Q: The target is a bacterial DUF3067 domain-containing protein, with this sequence: MPVKLCNDRRLPAPAAPASVLDIANALPEPPLSVDEVMACLRQRWRATYDLQLVVRRRRLYLQVMWAYLEQQSFPMDLEAYRQHLGEVLDVVNRLGLASEVRQWLDSTRDKPRLGKALSLPLEATGPEAETLIKEFLV

The starting minibinder is: MYRYKVLASVVRGGLEYQLVETRTGDRTMYNFSIYSDDPDDESPALLFNLQLSKEQAKKVKKIIEALQ

Modelled complex:
């Protein structure tokens, strides 16, 4: 009954079996790729903004900075930028947050500009996430 | 593997000054950042950021440490 699990307005919404919803909710989202994110940045804001991971007050954030690849003063060339972004996205993907970041990049209404970076808290749970975060924080 | 290290940090006058070392692959980046230190903010309020050379980072580190 997969079709009936989604928004059947003709009936009172029957409770979907917990095991089916649990399986659907547990299905892995596709990982974020460098090409996908670069395309999203260019489509949304017409510049390939720098993405950074930052920690503040014991919380991890993904930040979209106001500096971008196309600036003459930007310190990375394209190959270096792609490698850097790939490692940022590896963290996001290993934390299991690809869906959250994809949705945020697609839907946020703000634009990065001087003095206003955009920040998304990266909140992951479980012992694997805790181990990974400890490995980031040297 | 992405590695993030705070080399120095100080809070003064409602601002947090940070020097961070980030390693990605064989590259090392140094960033000097100033954040608003408003405890009511849910998100980091990044007010200033400057990517530094290694030699510039050494000088900034000493300045931040002197302010601690």

A: The structures and every effect on binding described here come from computation, not from measurement.

Q: What do M1I and Y4Q do together?

A: Predicted affinity falls sharply. Binder Met1 originally touches target Glu135, while binder Tyr4 lies against target Leu53, Val54, Val55, Phe136 and Leu137. The design has no reliable pose, so neither swap can be singled out, and the start remains the parent sequence.

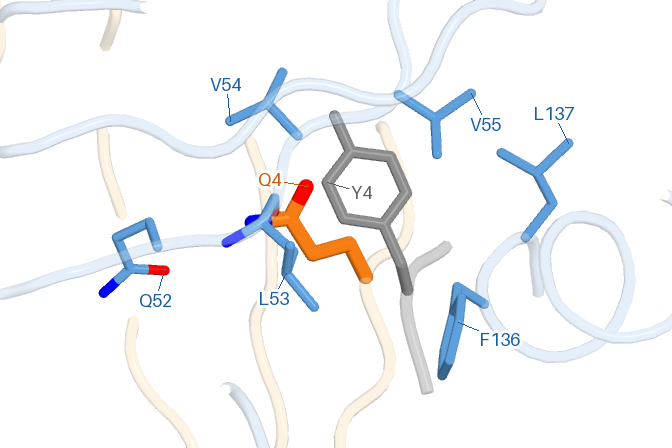
Y4Q near target Leu53, Val55 and Phe136, with the old side chain gray, the new one orange and target residues blue. The close-ups each come from a single predicted structure, whose polar contacts are dashed; the discussion ignores those that don't recur across predictions.

Q: What about P44N?

A: Computed binding goes up, and this becomes the parent sequence. The binder's loop proline rests on target Tyr61 and Ser119, whereas asparagine finds no lasting partner here. Binder Glu16, Thr22 and Thr24 gain bonds to target Arg57, Gln52 and His84, respectively, so a more flexible loop may let the binder settle differently.

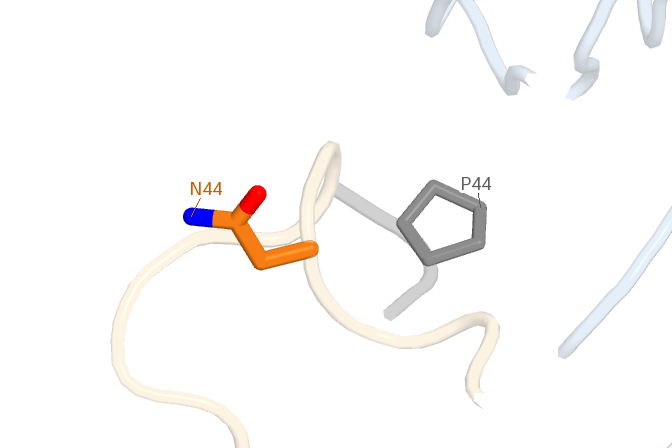
P44N, with the old binder overlaid on the new pose.

Q: How does N49F fare?

A: Predicted affinity is about level, so the swap is not kept. Binder Asn49 hydrogen-bonds to target Trp66, Gly115 and Ala117. Phenylalanine instead packs against target Gln52, Met65 and Trp66, perhaps offsetting the lost bonds.

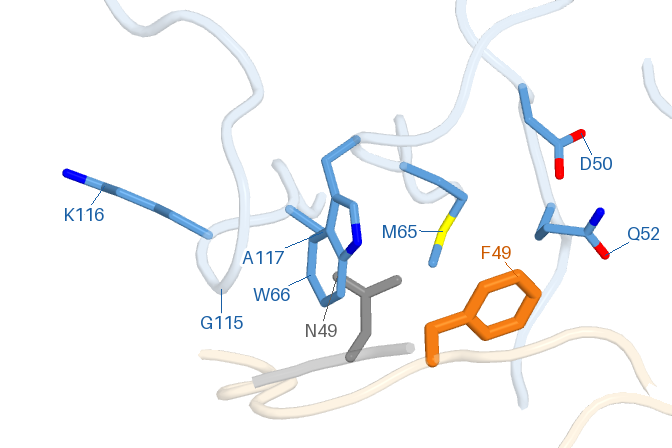
N49F among target Gln52, Met65 and Trp66.

Q: And T24R with Y35V?

A: The predicted effect is strongly negative. In the parent sequence, Thr24 hydrogen-bonds to target His84, and Tyr35 to target Gln63. Arginine may be too long and valine cannot make that bond, but without a dependable pose the cause is uncertain.

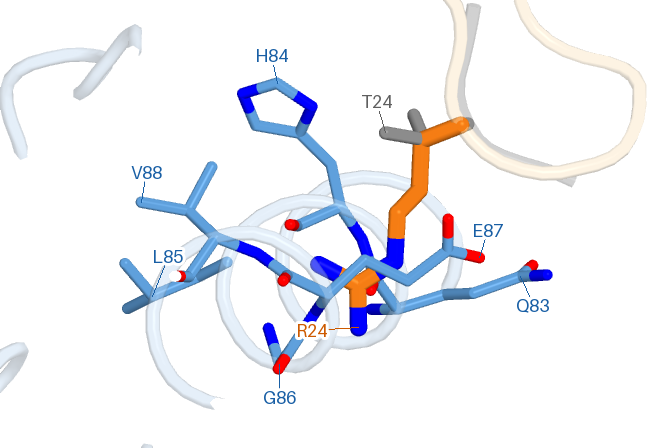
T24R overlaid on the earlier pose, near target His84 and Glu87.

Q: What happens with Y2I and F48M?

A: The pair is expected to hurt. Isoleucine loses binder Tyr2's hydrogen bonds to target Gln52 and the Leu53 backbone, along with packing on target Val88. Binder Met48 only grazes target Gly115, where phenylalanine rests. Either loss could matter.

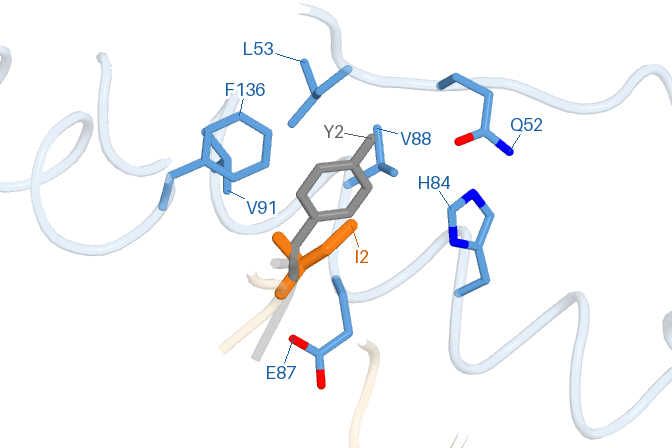
Y2I near target Gln52, Leu53, Glu87 and Val88.

Q: What does N49M do?

A: Computed binding goes down. Methionine keeps contact with target Met65 and Gly115 but loses the hydrogen bonds to Trp66 and Ala117. Unlike phenylalanine, it adds no packing partners, which may explain the difference.

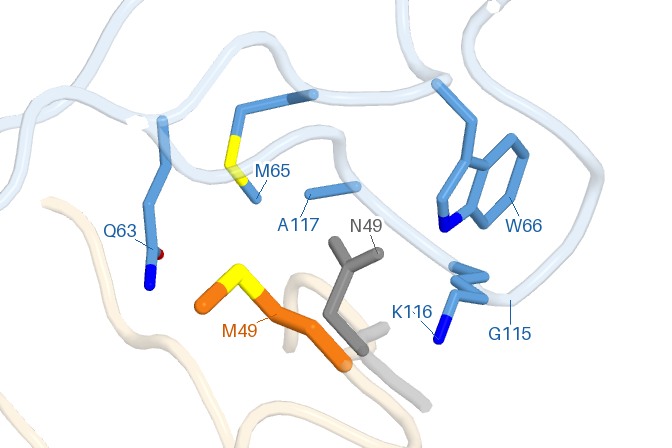
N49M near target Met65, Trp66 and Gly115.

Q: And Y35Q?

A: Predicted affinity falls. Binder Tyr35 lies against target Arg56 and hydrogen-bonds to target Gln63. Glutamine bonds to that arginine instead, apparently a poor substitute for the ring's reach and flat surface.

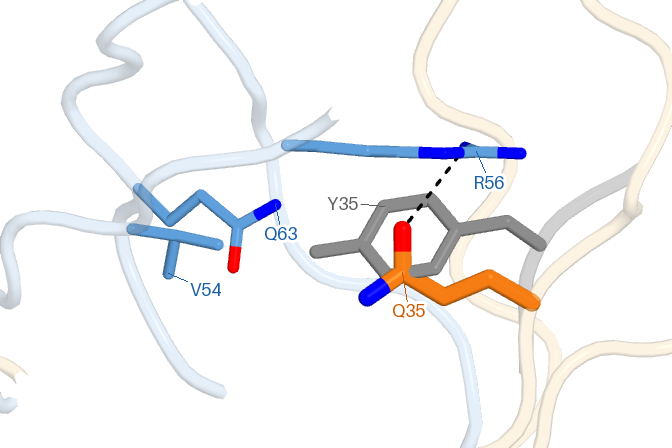
Y35Q beside target Val54, Arg56 and Gln63.

Q: How about Y2F with E16K?

A: Computed binding drops steeply, and no credible pose emerges. Phenylalanine lacks binder Tyr2's hydrogen-bonding hydroxyl, while lysine reverses the charge of binder Glu16, which pairs with target Arg56 and Arg57. Lost bonds and repulsion are both plausible causes.

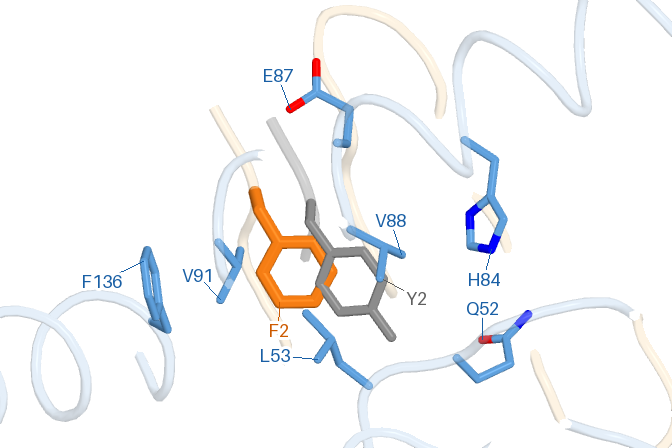
Y2F near target Gln52, Leu53 and Glu87.

Q: What is the effect of T22H?

A: The predicted effect is negative. Histidine keeps threonine's hydrogen bond to target Gln52 and adds one to the Leu53 backbone. However, binder Tyr2 loses its own bond to that glutamine, suggesting competition for space.

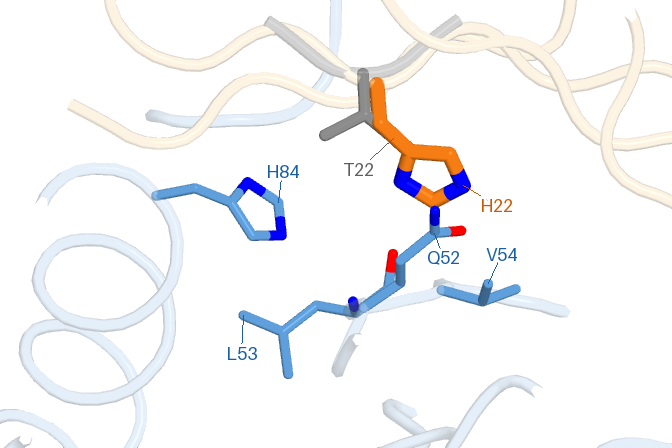
T22H beside target Gln52, Leu53 and His84.

Q: And Y4R?

A: Predicted affinity rises sharply, and Arg4 joins the parent sequence. It keeps packing on target Val54 and a backbone bond to Phe136, but sheds tyrosine's other contacts. Elsewhere, binder Tyr2 reaches target His84 and binder Met29 reaches target Pro75. These shifts do not readily explain so large a gain.

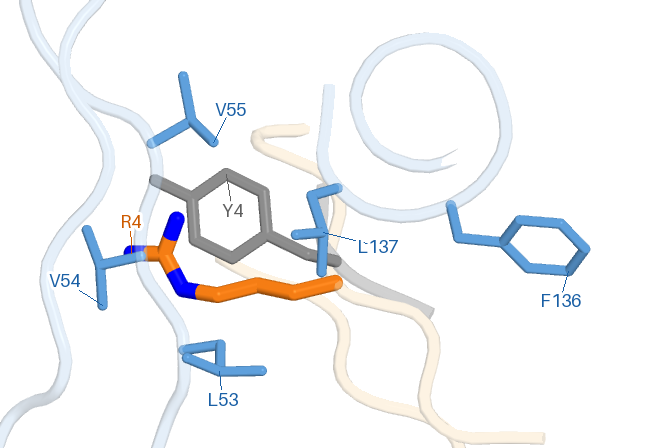
Y4R near target Val54, Val55 and Phe136.

Q: What do M29Y and L46A give?

A: They are expected to help, and both are kept. Binder Tyr29 covers target Pro75 and Met76, as methionine does. Binder Ala46 gives up leucine's contact with target Trp66 but makes backbone hydrogen bonds to target Gln63 and Ala117. A smaller side chain may let the loop approach, though either swap could be responsible.

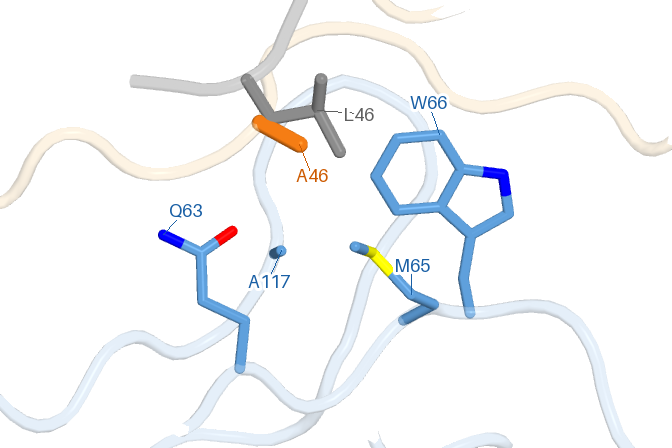
L46A among target Gln63, Met65, Trp66 and Ala117.

Q: How do T22I and Q51Y fare?

A: Computed binding goes up, and both enter the parent sequence. Binder Ile22 packs against target Gln52, which threonine by now only brushes. Binder Tyr51 extends glutamine's contact with target Pro75 to Phe74 and Met76, and hydrogen-bonds to target Asp50. A ring with a polar tip seems suited to this mixed patch, but the credit cannot be divided.

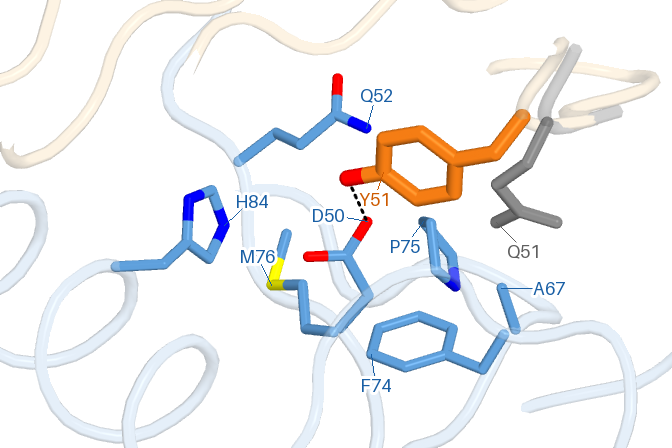
Q51Y near target Asp50, Phe74, Pro75 and Met76.

Q: What about M1R with N31H?

A: Predicted affinity holds steady, so neither is kept. Binder Arg1 trades packing on target Phe136 for a salt bridge to Glu135, and binder His31 bonds to target Gln52, which asparagine hardly reaches. Packing lost elsewhere may cancel these gains.

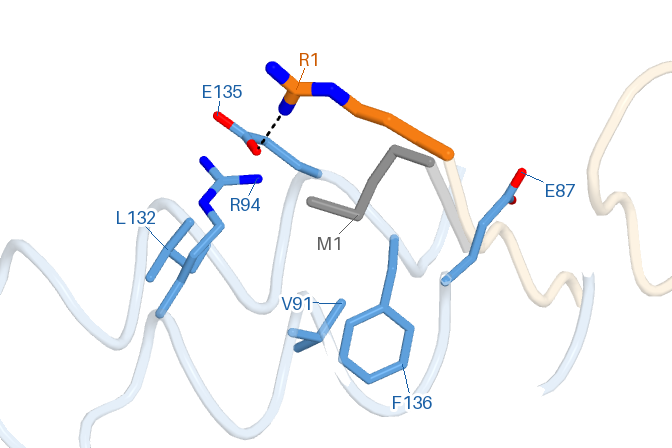
M1R near target Glu87, Glu135 and Phe136.

Q: And E42I?

A: The predicted effect is neutral. Binder Glu42 bonds through its backbone to target Tyr61, while isoleucine merely skims it, suggesting that this loop contact contributes little.

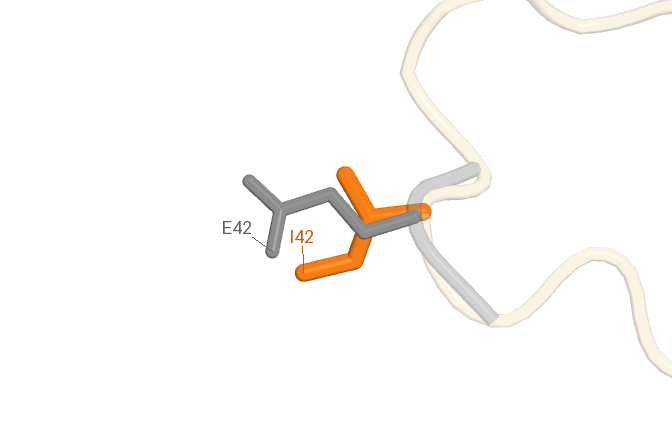
E42I, with no target residue close enough to draw.

Q: What comes of A46P and L47I?

A: Computed binding is essentially unchanged. Binder Pro46 loses alanine's backbone bonds but packs on target Met65 and Ala117, perhaps compensating. Binder position 47 scarcely meets target Gly115 with either side chain.

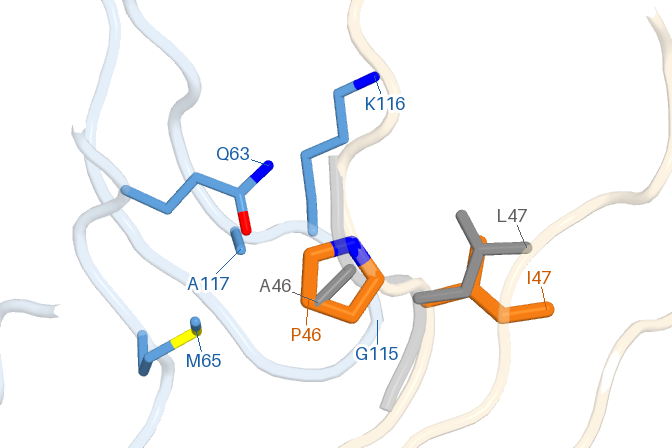
A46P and L47I near target Met65, Gly115 and Ala117.

Q: How about Y2Q with A46F?

A: Predicted affinity falls a long way. Binder Gln2 leaves tyrosine's site among target Leu53, His84, Glu87 and Val88, and only brushes the target's C-terminal end. Binder Phe46 touches target Met65 and Ala117 but loses alanine's backbone bonds. Both may contribute.

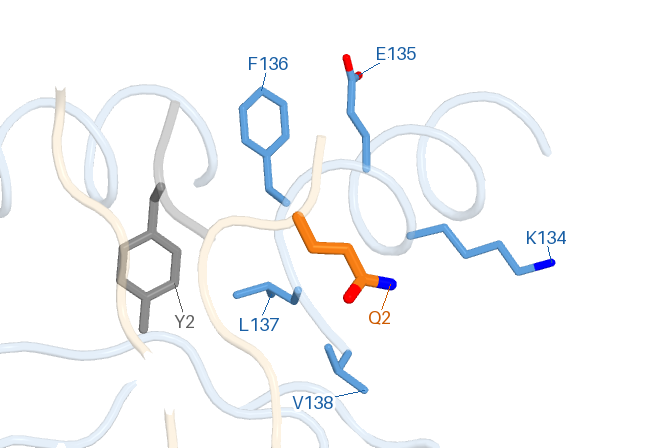
Y2Q near target Glu135, Phe136 and Leu137, with the old binder overlaid on the new pose.

Q: What does Q68R do?

A: Computed binding stays about the same. Neither side chain at the binder's C-terminus makes lasting contact with the target.

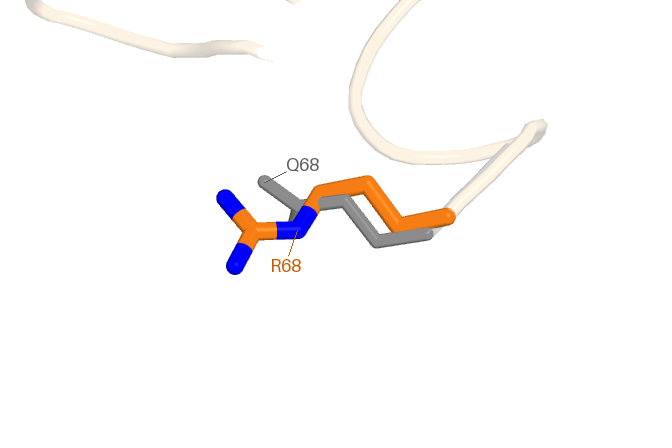
Q68R, with no target residue near enough to show.

Q: And E16Q with Q18W?

A: The predicted effect is neutral. Binder Gln16 replaces a salt bridge to target Arg56 with a hydrogen bond, while binder Trp18 packs on that arginine, which glutamine barely reaches. The two may balance.

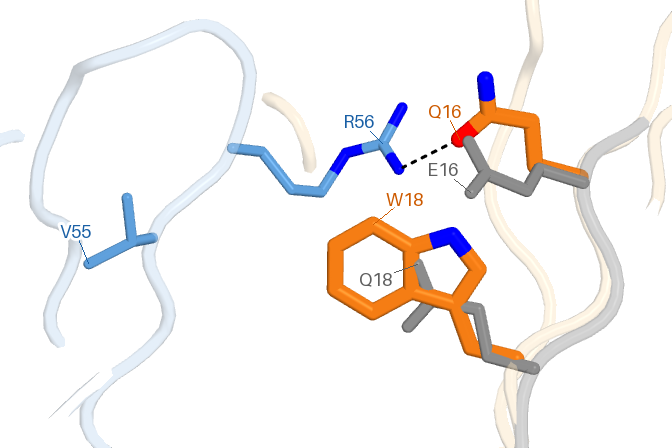
E16Q and Q18W beside target Val55 and Arg56.

Q: What happens with M1H and R3K?

A: Predicted affinity hardly moves. Both binder positions still rest on target Phe136, and losing Met1's backbone bond to target Glu87 appears tolerable.

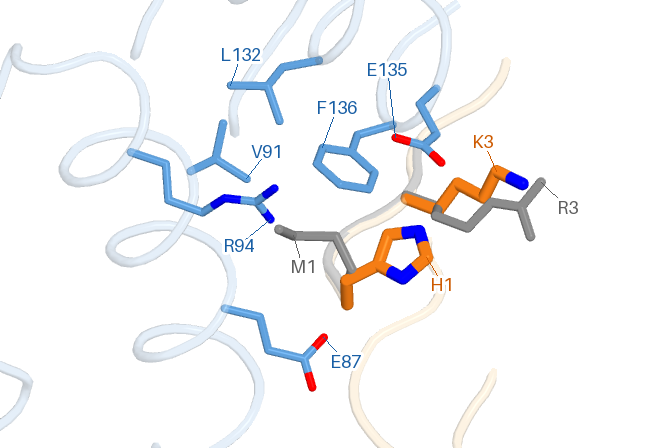
M1H and R3K near target Glu87 and Phe136.

Q: Which design comes out best overall?

A: The one carrying Y4R, T22I, M29Y, P44N, L46A and Q51Y. Its predicted binding is far better than the start's, with a confidently modelled interface: MYRRKVLASVVRGGLEYQLVEIRTGDRTYYNFSIYSDDPDDESNAALFNLYLSKEQAKKVKKIIEALQ

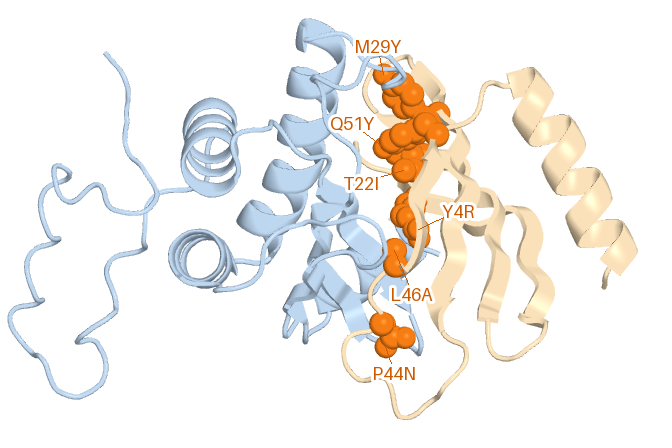
The final complex, with the target pale blue, the binder pale orange and changed side chains as orange spheres.

Q: What does this target want from a binder?

A: The predictions favor tyrosine at binder position 2, between target Leu53 and the helix bearing Glu87, although it is only ever swapped alongside another residue. Single swaps support binder Arg4 near target Val54, Tyr35 against target Arg56, and Asn44, which in the final model hydrogen-bonds to target Arg56, Arg57 and Tyr61.

Paired swaps support binder Tyr29 and Tyr51 over target Pro75 and Met76, Ile22 against target Gln52, and a compact residue at 46 beside target Met65. Binder position 49 accepts asparagine or phenylalanine, and position 16 seems to suit an acidic or neutral polar partner for target Arg56.

The predictions disfavor His22, Gln35 and Met49 in the binder. Less certainly, since each comes with a second swap, they argue against replacing Tyr2 or introducing Gln4, Lys16, Arg24, Val35 or Phe46.